# Designing a minibinder against a CENP-V/GFA domain-containing protein

Target sequence: MSPAPAAGTPADIHTYTGGCLCQAVRFRATGPLLAAATCHCRECQYLSGGAPAHALLLPAGALRLERGAPREYHYRSAAGRRVMRSFCADCGTPLFGHTEDAGYTVVRAGALDEPERFANQLTVWTASAPPWHAIDTAHPHFAGNAPS

Starting binder sequence: GKDDEIFAALTARLIEAIWNGDEDAQKKVAREILEQAQRASGDRSFAAVFSQIAEQEPDSFKFMTILYAIYLALPEDQRERFQREYREWVARQ

This is the structural model for those sequences.
């Protein structure tokens, strides 16, 4: 990915709403859309019921809870970075995540009130995909993580 | 230089405040970043801020997160100007 500052940042502020299946957790996320991504890594497979993860990446300050609070699971990734993933404690719906020093928040596309607003822009960790995952080859895709 | 070191320290503090969810610290540090960039450049436009952040932070997601935090720290009547000047700055790159 080019290091040049690109479009879509403070000029294009979006608002997304959503929540978990049981609606005990509700959120609003407002900010520039940094990326819409699909990840096939094993961690994402575990956390997505075997599917890849589909997520919007927004600035860390973009997320506001409007009802309830998710439960958090904290761990270290294979690269050694501290990671938080969160989900509804009542119904299990995966909701958010962030990684140490990344500066952005992940919002799971399945939690959006309008899931069609997720449109994949890049796909990562395709080398981890089992044969039954469909891989979006029409957009940039990488065997591991995307280049910075 | 000395100004580059100050700016790098401020942006590191902003990222830490964002990670910790400390909104008051985010606003305070964002204002300090604006003041430092304008002081160092002598330029009242936001272009000095964009250029300094782009130089210090090649990761585009971190760049945009820092920019958005600064945007949120601005008085509301300056936010549209910030966005307009950012679009103009991008066009010149």
């Amino acid at each position: 990915m080019s290091p040049a500052p690109a479009a879509g940042t403070p000029a294009d502020i979006h608002t997304y709403t959503g929540g978990c299946l049981c609606q005990a957790v509700r959120f609003r996320a407002t900010g520039p859309l940094l990326a819409a991504a699909t990840c096939h890594c094993r961690e994402c497979q575990y956390l997505s019921g075997g599917a890849p993860a589909h997520a919007l990446l927004l600035p860390a300050g973009a997320l506001r809870l409007e009802r309830g609070a998710p439960r958090e699971y904290h761990y270290r990734s294979a690269a050694g970075r501290r990671v938080m993933r969160s989900f509804c404690a009542d119904c299990g719906t995966p909701l958010f995540g962030h990684t140490e020093d990344a500066g952005y928040t992940v919002v799971r596309a399945g939690a959006l009130d309008e899931p069609e607003r997720f449109a994949n822009q890049l796909t990562v960790w395709t080398a981890s995909a089992p044969p039954w995952h469909a891989i979006d080859t029409a957009h940039p895709h990488f065997a591991g993580n995307a280049p910075s | 230089g000395k100004d580059d070191e100050i700016f790098a320290a401020l942006t590191a503090r902003l990222i830490e405040a964002i990670w910790n969810g400390d909104e008051d610290a985010q606003k305070k540090v964002a204002r300090e970043i604006l003041e430092q960039a304008q002081r160092a450049s002598g330029d009242r436009s936001f272009a000095a801020v964009f250029s300094q952040i782009a130089e210090q932070e090649p990761d585009s997601f971190k760049f945009m997160t820092i920019l958005y935090a600064i945007y949120l720290a601005l008085p509301e009547d300056q936010r549209e100007r910030f966005q307009r000047e950012y679009r103009e700055w991008v066009a010149r790159q």

Every structure and change in binding described here is a computed prediction rather than a measurement.

## Large side chains on helix 4

Problem: What does L67W, on the binder's helix 4, do to the starting design?

Solution: It gives a large predicted gain. Leucine rests against target P10, whereas tryptophan lies against target A11 and I13. The broad indole ring probably covers this nonpolar stretch of loop more fully, even though binder M64 loses touch with P10. The L67W design becomes the parent sequence, the best so far and the basis for comparison.

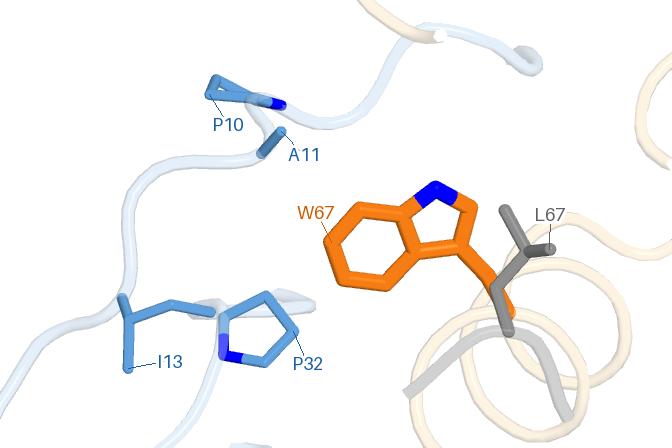
L67W is shown with the old side chain gray, the new one orange, and target P10, A11, I13 and P32 blue. Only one of the repeated predictions is pictured each time, with dashes for its possible hydrogen bonds; the text follows the consensus of the predictions, so the two can differ.

Problem: How does Y71H, one turn along the same helix, compare?

Solution: Predicted binding is about the same. Tyrosine touches target I13, while the smaller histidine finds no lasting partner. Binder L72 picks up target G61, which may compensate. The parent sequence keeps Y71.

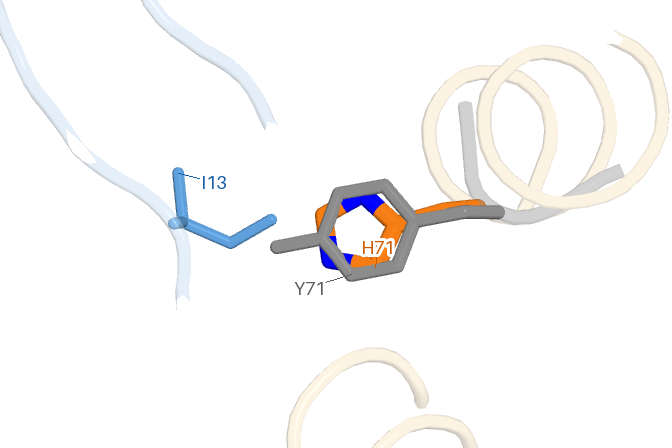
Y71H is shown beside target I13.

Problem: What follows from enlarging a helix 4 ring with F61W?

Solution: There is no clear predicted change. Both rings contact target L34, A35, L57 and Y104. Tryptophan trades target P3 for L122 and hydrogen bonds to the L34 backbone. This hydrophobic patch seems to accept the extra bulk without rewarding it, and F61 stays.

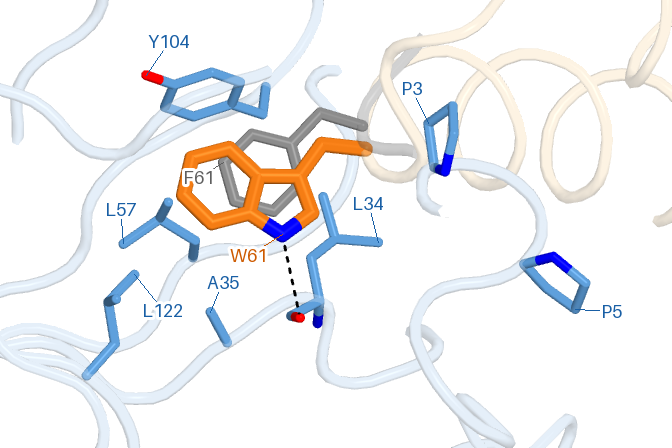
F61W is shown with target L34, A35, L57, Y104 and L122.

Problem: Does Y68F, which removes a hydroxyl from helix 4, matter?

Solution: The prediction hardly moves. The hydrogen bond to the backbone of target T30 disappears, but the ring still meets target I13, G31, P32 and P59, and adds A62. Ring packing probably counts for more than the hydroxyl. Y68 is retained.

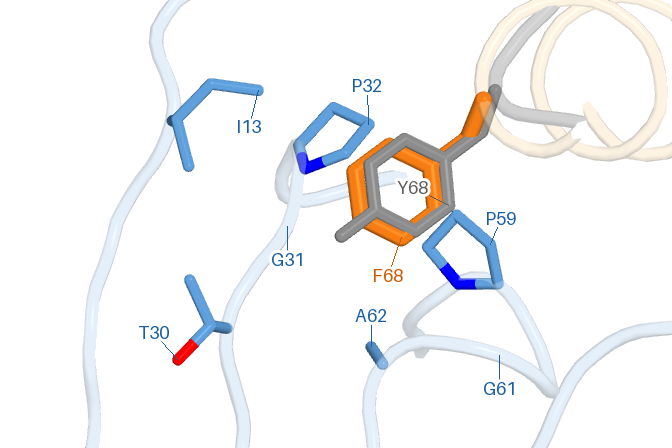
Y68F is shown among target I13, T30, G31, P32 and P59.

## Helices 1 and 5

Problem: What happens when W19R puts a positive charge on helix 1?

Solution: Predicted binding holds level. Tryptophan lies against target H98, T99 and E100, while arginine makes no stable contact. Elsewhere, binder E23 gains a salt bridge to target R64 and binder S60 meets target P5, though binder T65 stops packing against target G103. These shifts may cancel out, and W19 stays.

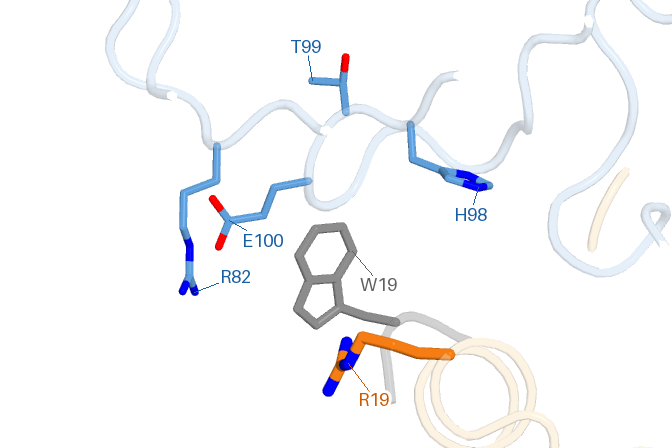
W19R is shown near target R82, H98, T99 and E100.

Problem: How does V90H on helix 5 fare?

Solution: Neither a gain nor a loss is predicted. Valine sits against target G8, and the more polar histidine only grazes target P10. The salt bridge from binder E23 to target R64 appears again. The valine contact seems dispensable, but the edit is not carried forward.

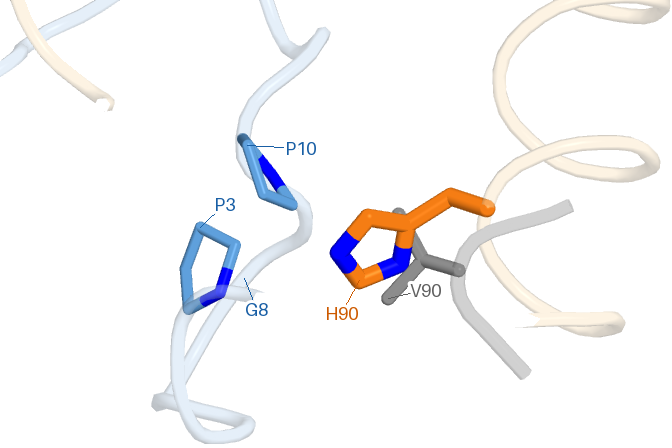
V90H is shown with target P3, G8 and P10.

## The patch around target L34 and its flanks

Problem: What is the effect of M64A on helix 4?

Solution: The result is a predicted loss. Methionine spans target P32 and L34, but alanine reaches only L34. A lone methyl group probably leaves this nonpolar space underfilled, and the parent sequence keeps M64.

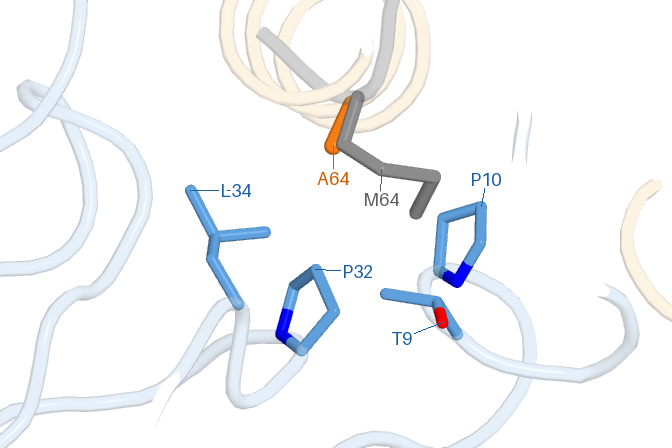
M64A is shown with target T9, P10, P32 and L34.

Problem: What about M64N, a polar side chain at the same position?

Solution: Here the predicted loss is large. Asparagine likewise keeps target L34 and gives up P32. Its amide may pay an additional price for shedding water beside a hydrophobic surface, which would explain why it fares worse than alanine. M64 remains.

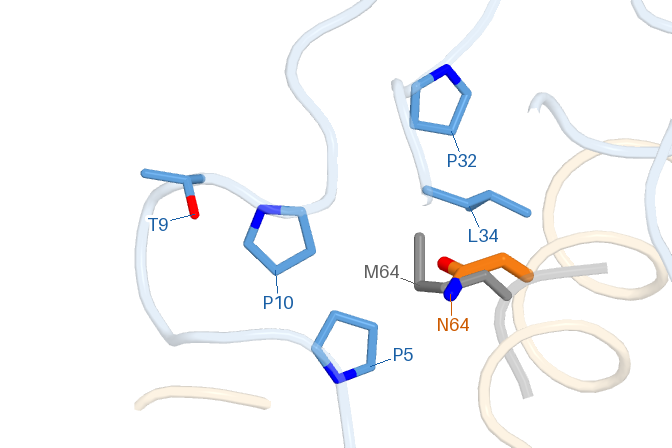
M64N is shown with target T9, P10, P32 and L34.

Problem: How does W67V+Y86M, on helices 4 and 5, compare with the parent sequence?

Solution: The pair brings a large predicted loss. Both new residues settle on target P10, whereas W67 contacts target A11 and I13, and Y86 contacts A11. Binder Y71 also leaves I13, and binder R87 loses its salt bridge to target D12. New contacts elsewhere do not make up the difference. The first step makes removal of W67 a plausible cause, but this step cannot separate the edits. Neither is kept.

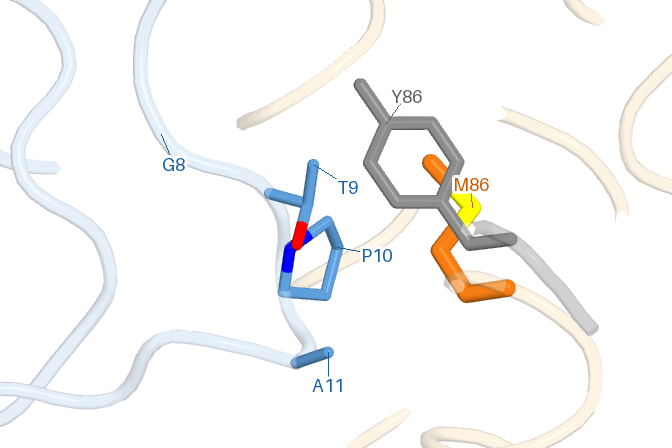
Y86M is shown beside target G8, T9, P10 and A11.

Problem: What does a smaller ring, W19H, do on helix 1?

Solution: It leaves predicted binding essentially unchanged. Like arginine, histidine lets go of target H98, T99 and E100, while binder E23 pairs with target R64. The tryptophan's packing again looks replaceable, although W19 stays in the parent sequence.

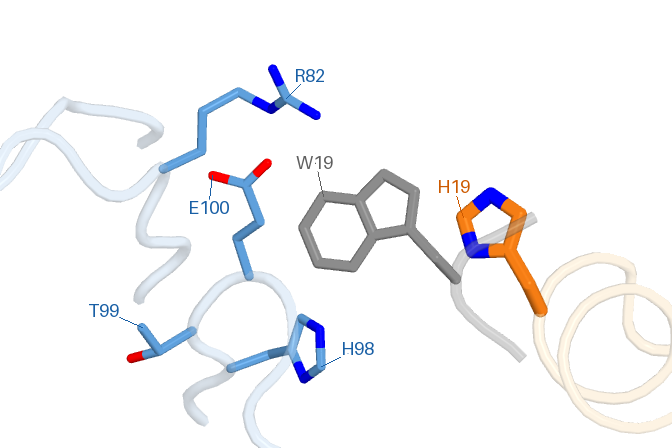
W19H is shown near target R82, H98, T99 and E100.

Problem: What comes of F61I+Y86F, on helices 4 and 5?

Solution: A loss is predicted. Isoleucine retains target L34 and Y104 but misses P3, A35 and L57. Binder F86 keeps target A11 and adds P5. Thinner coverage at position 61 is a reasonable explanation, though the missing hydroxyl at 86 could also contribute. Both edits are dropped.

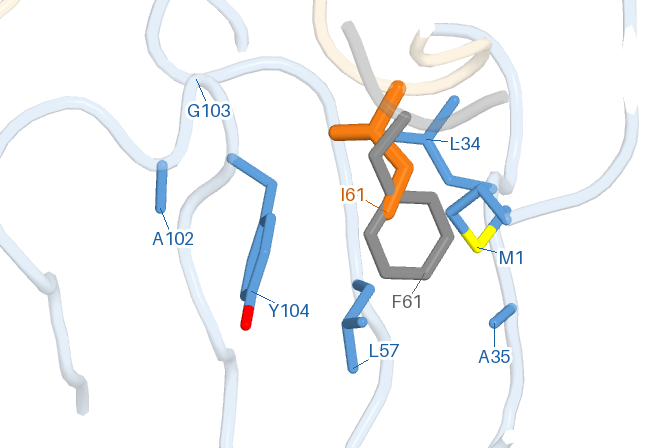
F61I is shown with target L34, A35, L57 and Y104.

## Polar contacts and packing around helices 1 and 4

Problem: How does I15S+S60P, on helices 1 and 4, affect the design?

Solution: Together they yield a predicted gain. I15 only brushes target D101, whereas serine hydrogen bonds to it. S60 scarcely reaches target A4, whereas proline nestles against A4 and A6. Binder E16 also gains a salt bridge to target R82, while binder F61 and T65 shed some packing. A hydroxyl suits an aspartate and a nonpolar ring suits alanines, so either edit or both may be responsible. This design becomes the parent sequence.

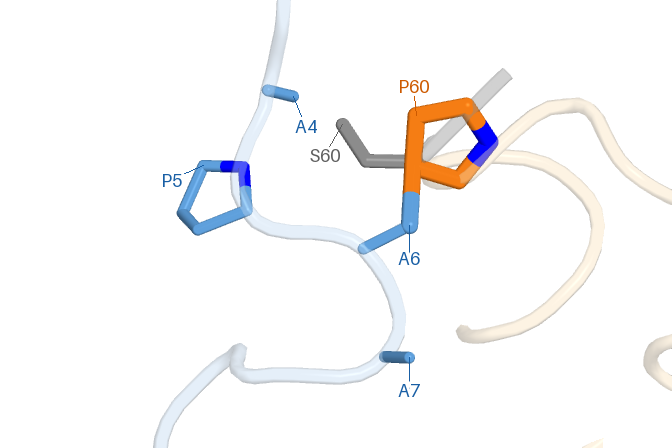
S60P is shown beside target A4, P5, A6 and A7.

Problem: What is the outcome of M64L+Q83E, on helices 4 and 5?

Solution: This step produces a large predicted loss. In the current parent sequence, M64 touches target T9, P32 and L34, and leucine keeps only L34. Binder Q83 hydrogen bonds to the backbone of target A11, while glutamate merely skims A11 and I13. Leucine's branched shape may fit poorly, and glutamate lacks glutamine's hydrogen bond donor, but their separate effects are unknown. Neither edit is adopted.

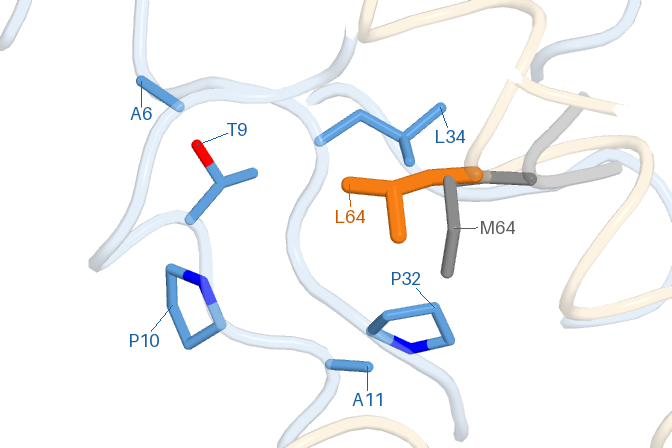
M64L is shown with target T9, P10, P32 and L34.

Problem: What happens when T65I makes helix 4 more hydrophobic?

Solution: It causes a predicted loss. Threonine hydrogen bonds to the backbone at target A60 and G103, while isoleucine, with no hydroxyl, just leans on G103. Binder K62 also loses its hydrogen bond to target D101, and binder E16 and I18 part from target R82 and A60, respectively. A small polar residue seems to suit these backbone groups better, and T65 stays.

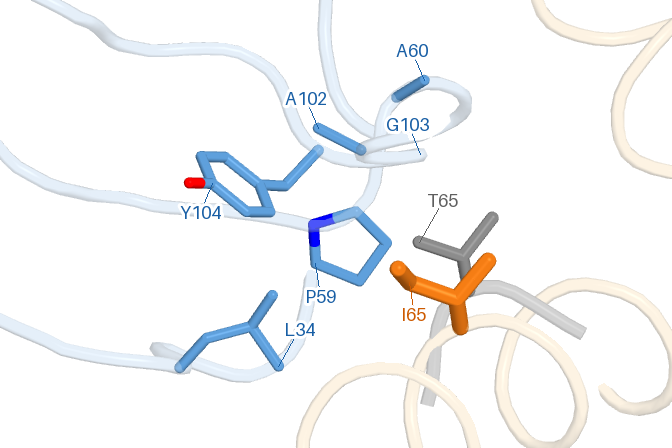
T65I is shown among target P59, A60, A102 and G103.

Problem: How does W19D+M64V, on helices 1 and 4, perform?

Solution: A large predicted loss follows. Aspartate hydrogen bonds to target H98 but gives up tryptophan's packing against R82, V83, H98 and E100. Valine holds target P32 and L34 but loses T9, and the salt bridge from binder E16 to target R82 breaks. Earlier steps cast suspicion on replacing methionine, though a negative charge near target E100 may also hurt. The parent sequence stands.

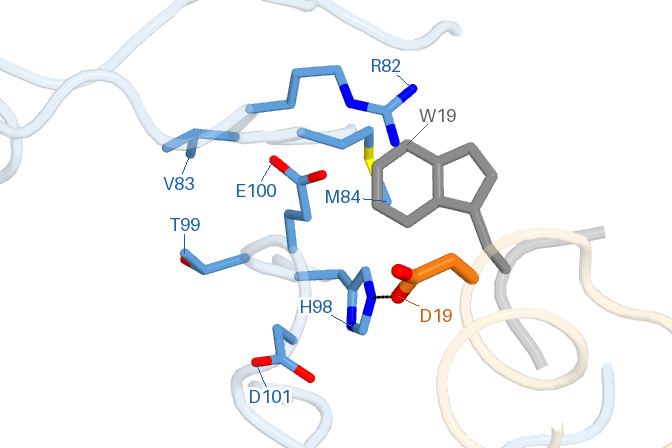
W19D is shown with target R82, V83, H98 and E100.

Problem: What does E16Y, exchanging a charge for a ring on helix 1, do?

Solution: It makes little predicted difference. The salt bridge to target R82 goes, and tyrosine forms no persistent contact in its place. That bridge probably contributes little by itself. E16 is kept.

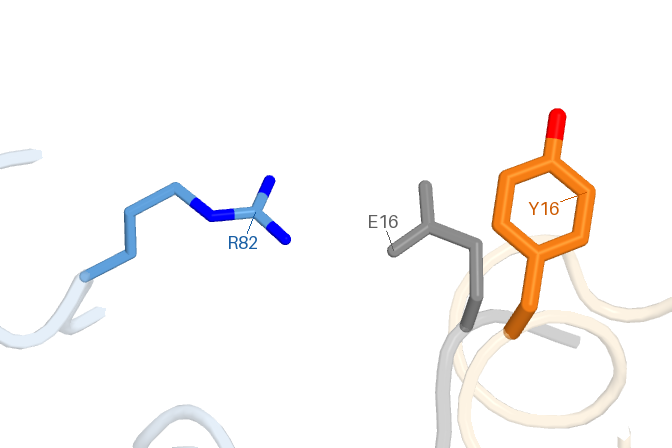
E16Y is shown beside target R82.

## The whole interface

The best design carries I15S+S60P+L67W and shows a large predicted gain over the start, with a confidently modelled interface.

Final binder sequence: GKDDEIFAALTARLSEAIWNGDEDAQKKVAREILEQAQRASGDRSFAAVFSQIAEQEPDPFKFMTIWYAIYLALPEDQRERFQREYREWVARQ

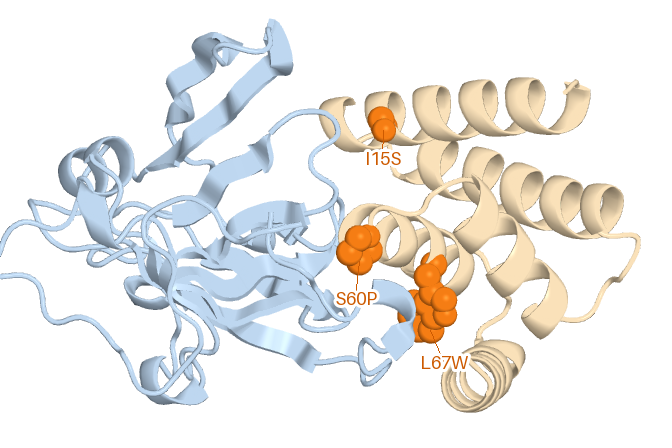
The final complex is shown with the target pale blue, the binder pale orange, and the side chains from I15S+S60P+L67W as orange spheres.

The predictions favor an interface built around the binder's helix 4. They prefer tryptophan at 67 against target A11 and I13, a long, flexible methionine at 64 over target P32 and L34, and threonine at 65 to hydrogen bond with the target backbone. Aromatic rings suit binder positions 61 and 68, with phenylalanine or tryptophan at the first and tyrosine or phenylalanine at the second.

Binder S15 and P60 are favored as a pair, facing target D101 and the A4 to A6 stretch, respectively. Keeping binder Q83 and Y86 is prudent, although they are only tested alongside other edits. Binder positions 16, 19, 71 and 90 tolerate the single edits tried.

The predictions argue against a short or polar side chain at 64 and against isoleucine at 65. Less directly, through paired edits, they also discourage branched aliphatic residues at 61, 64 and 67.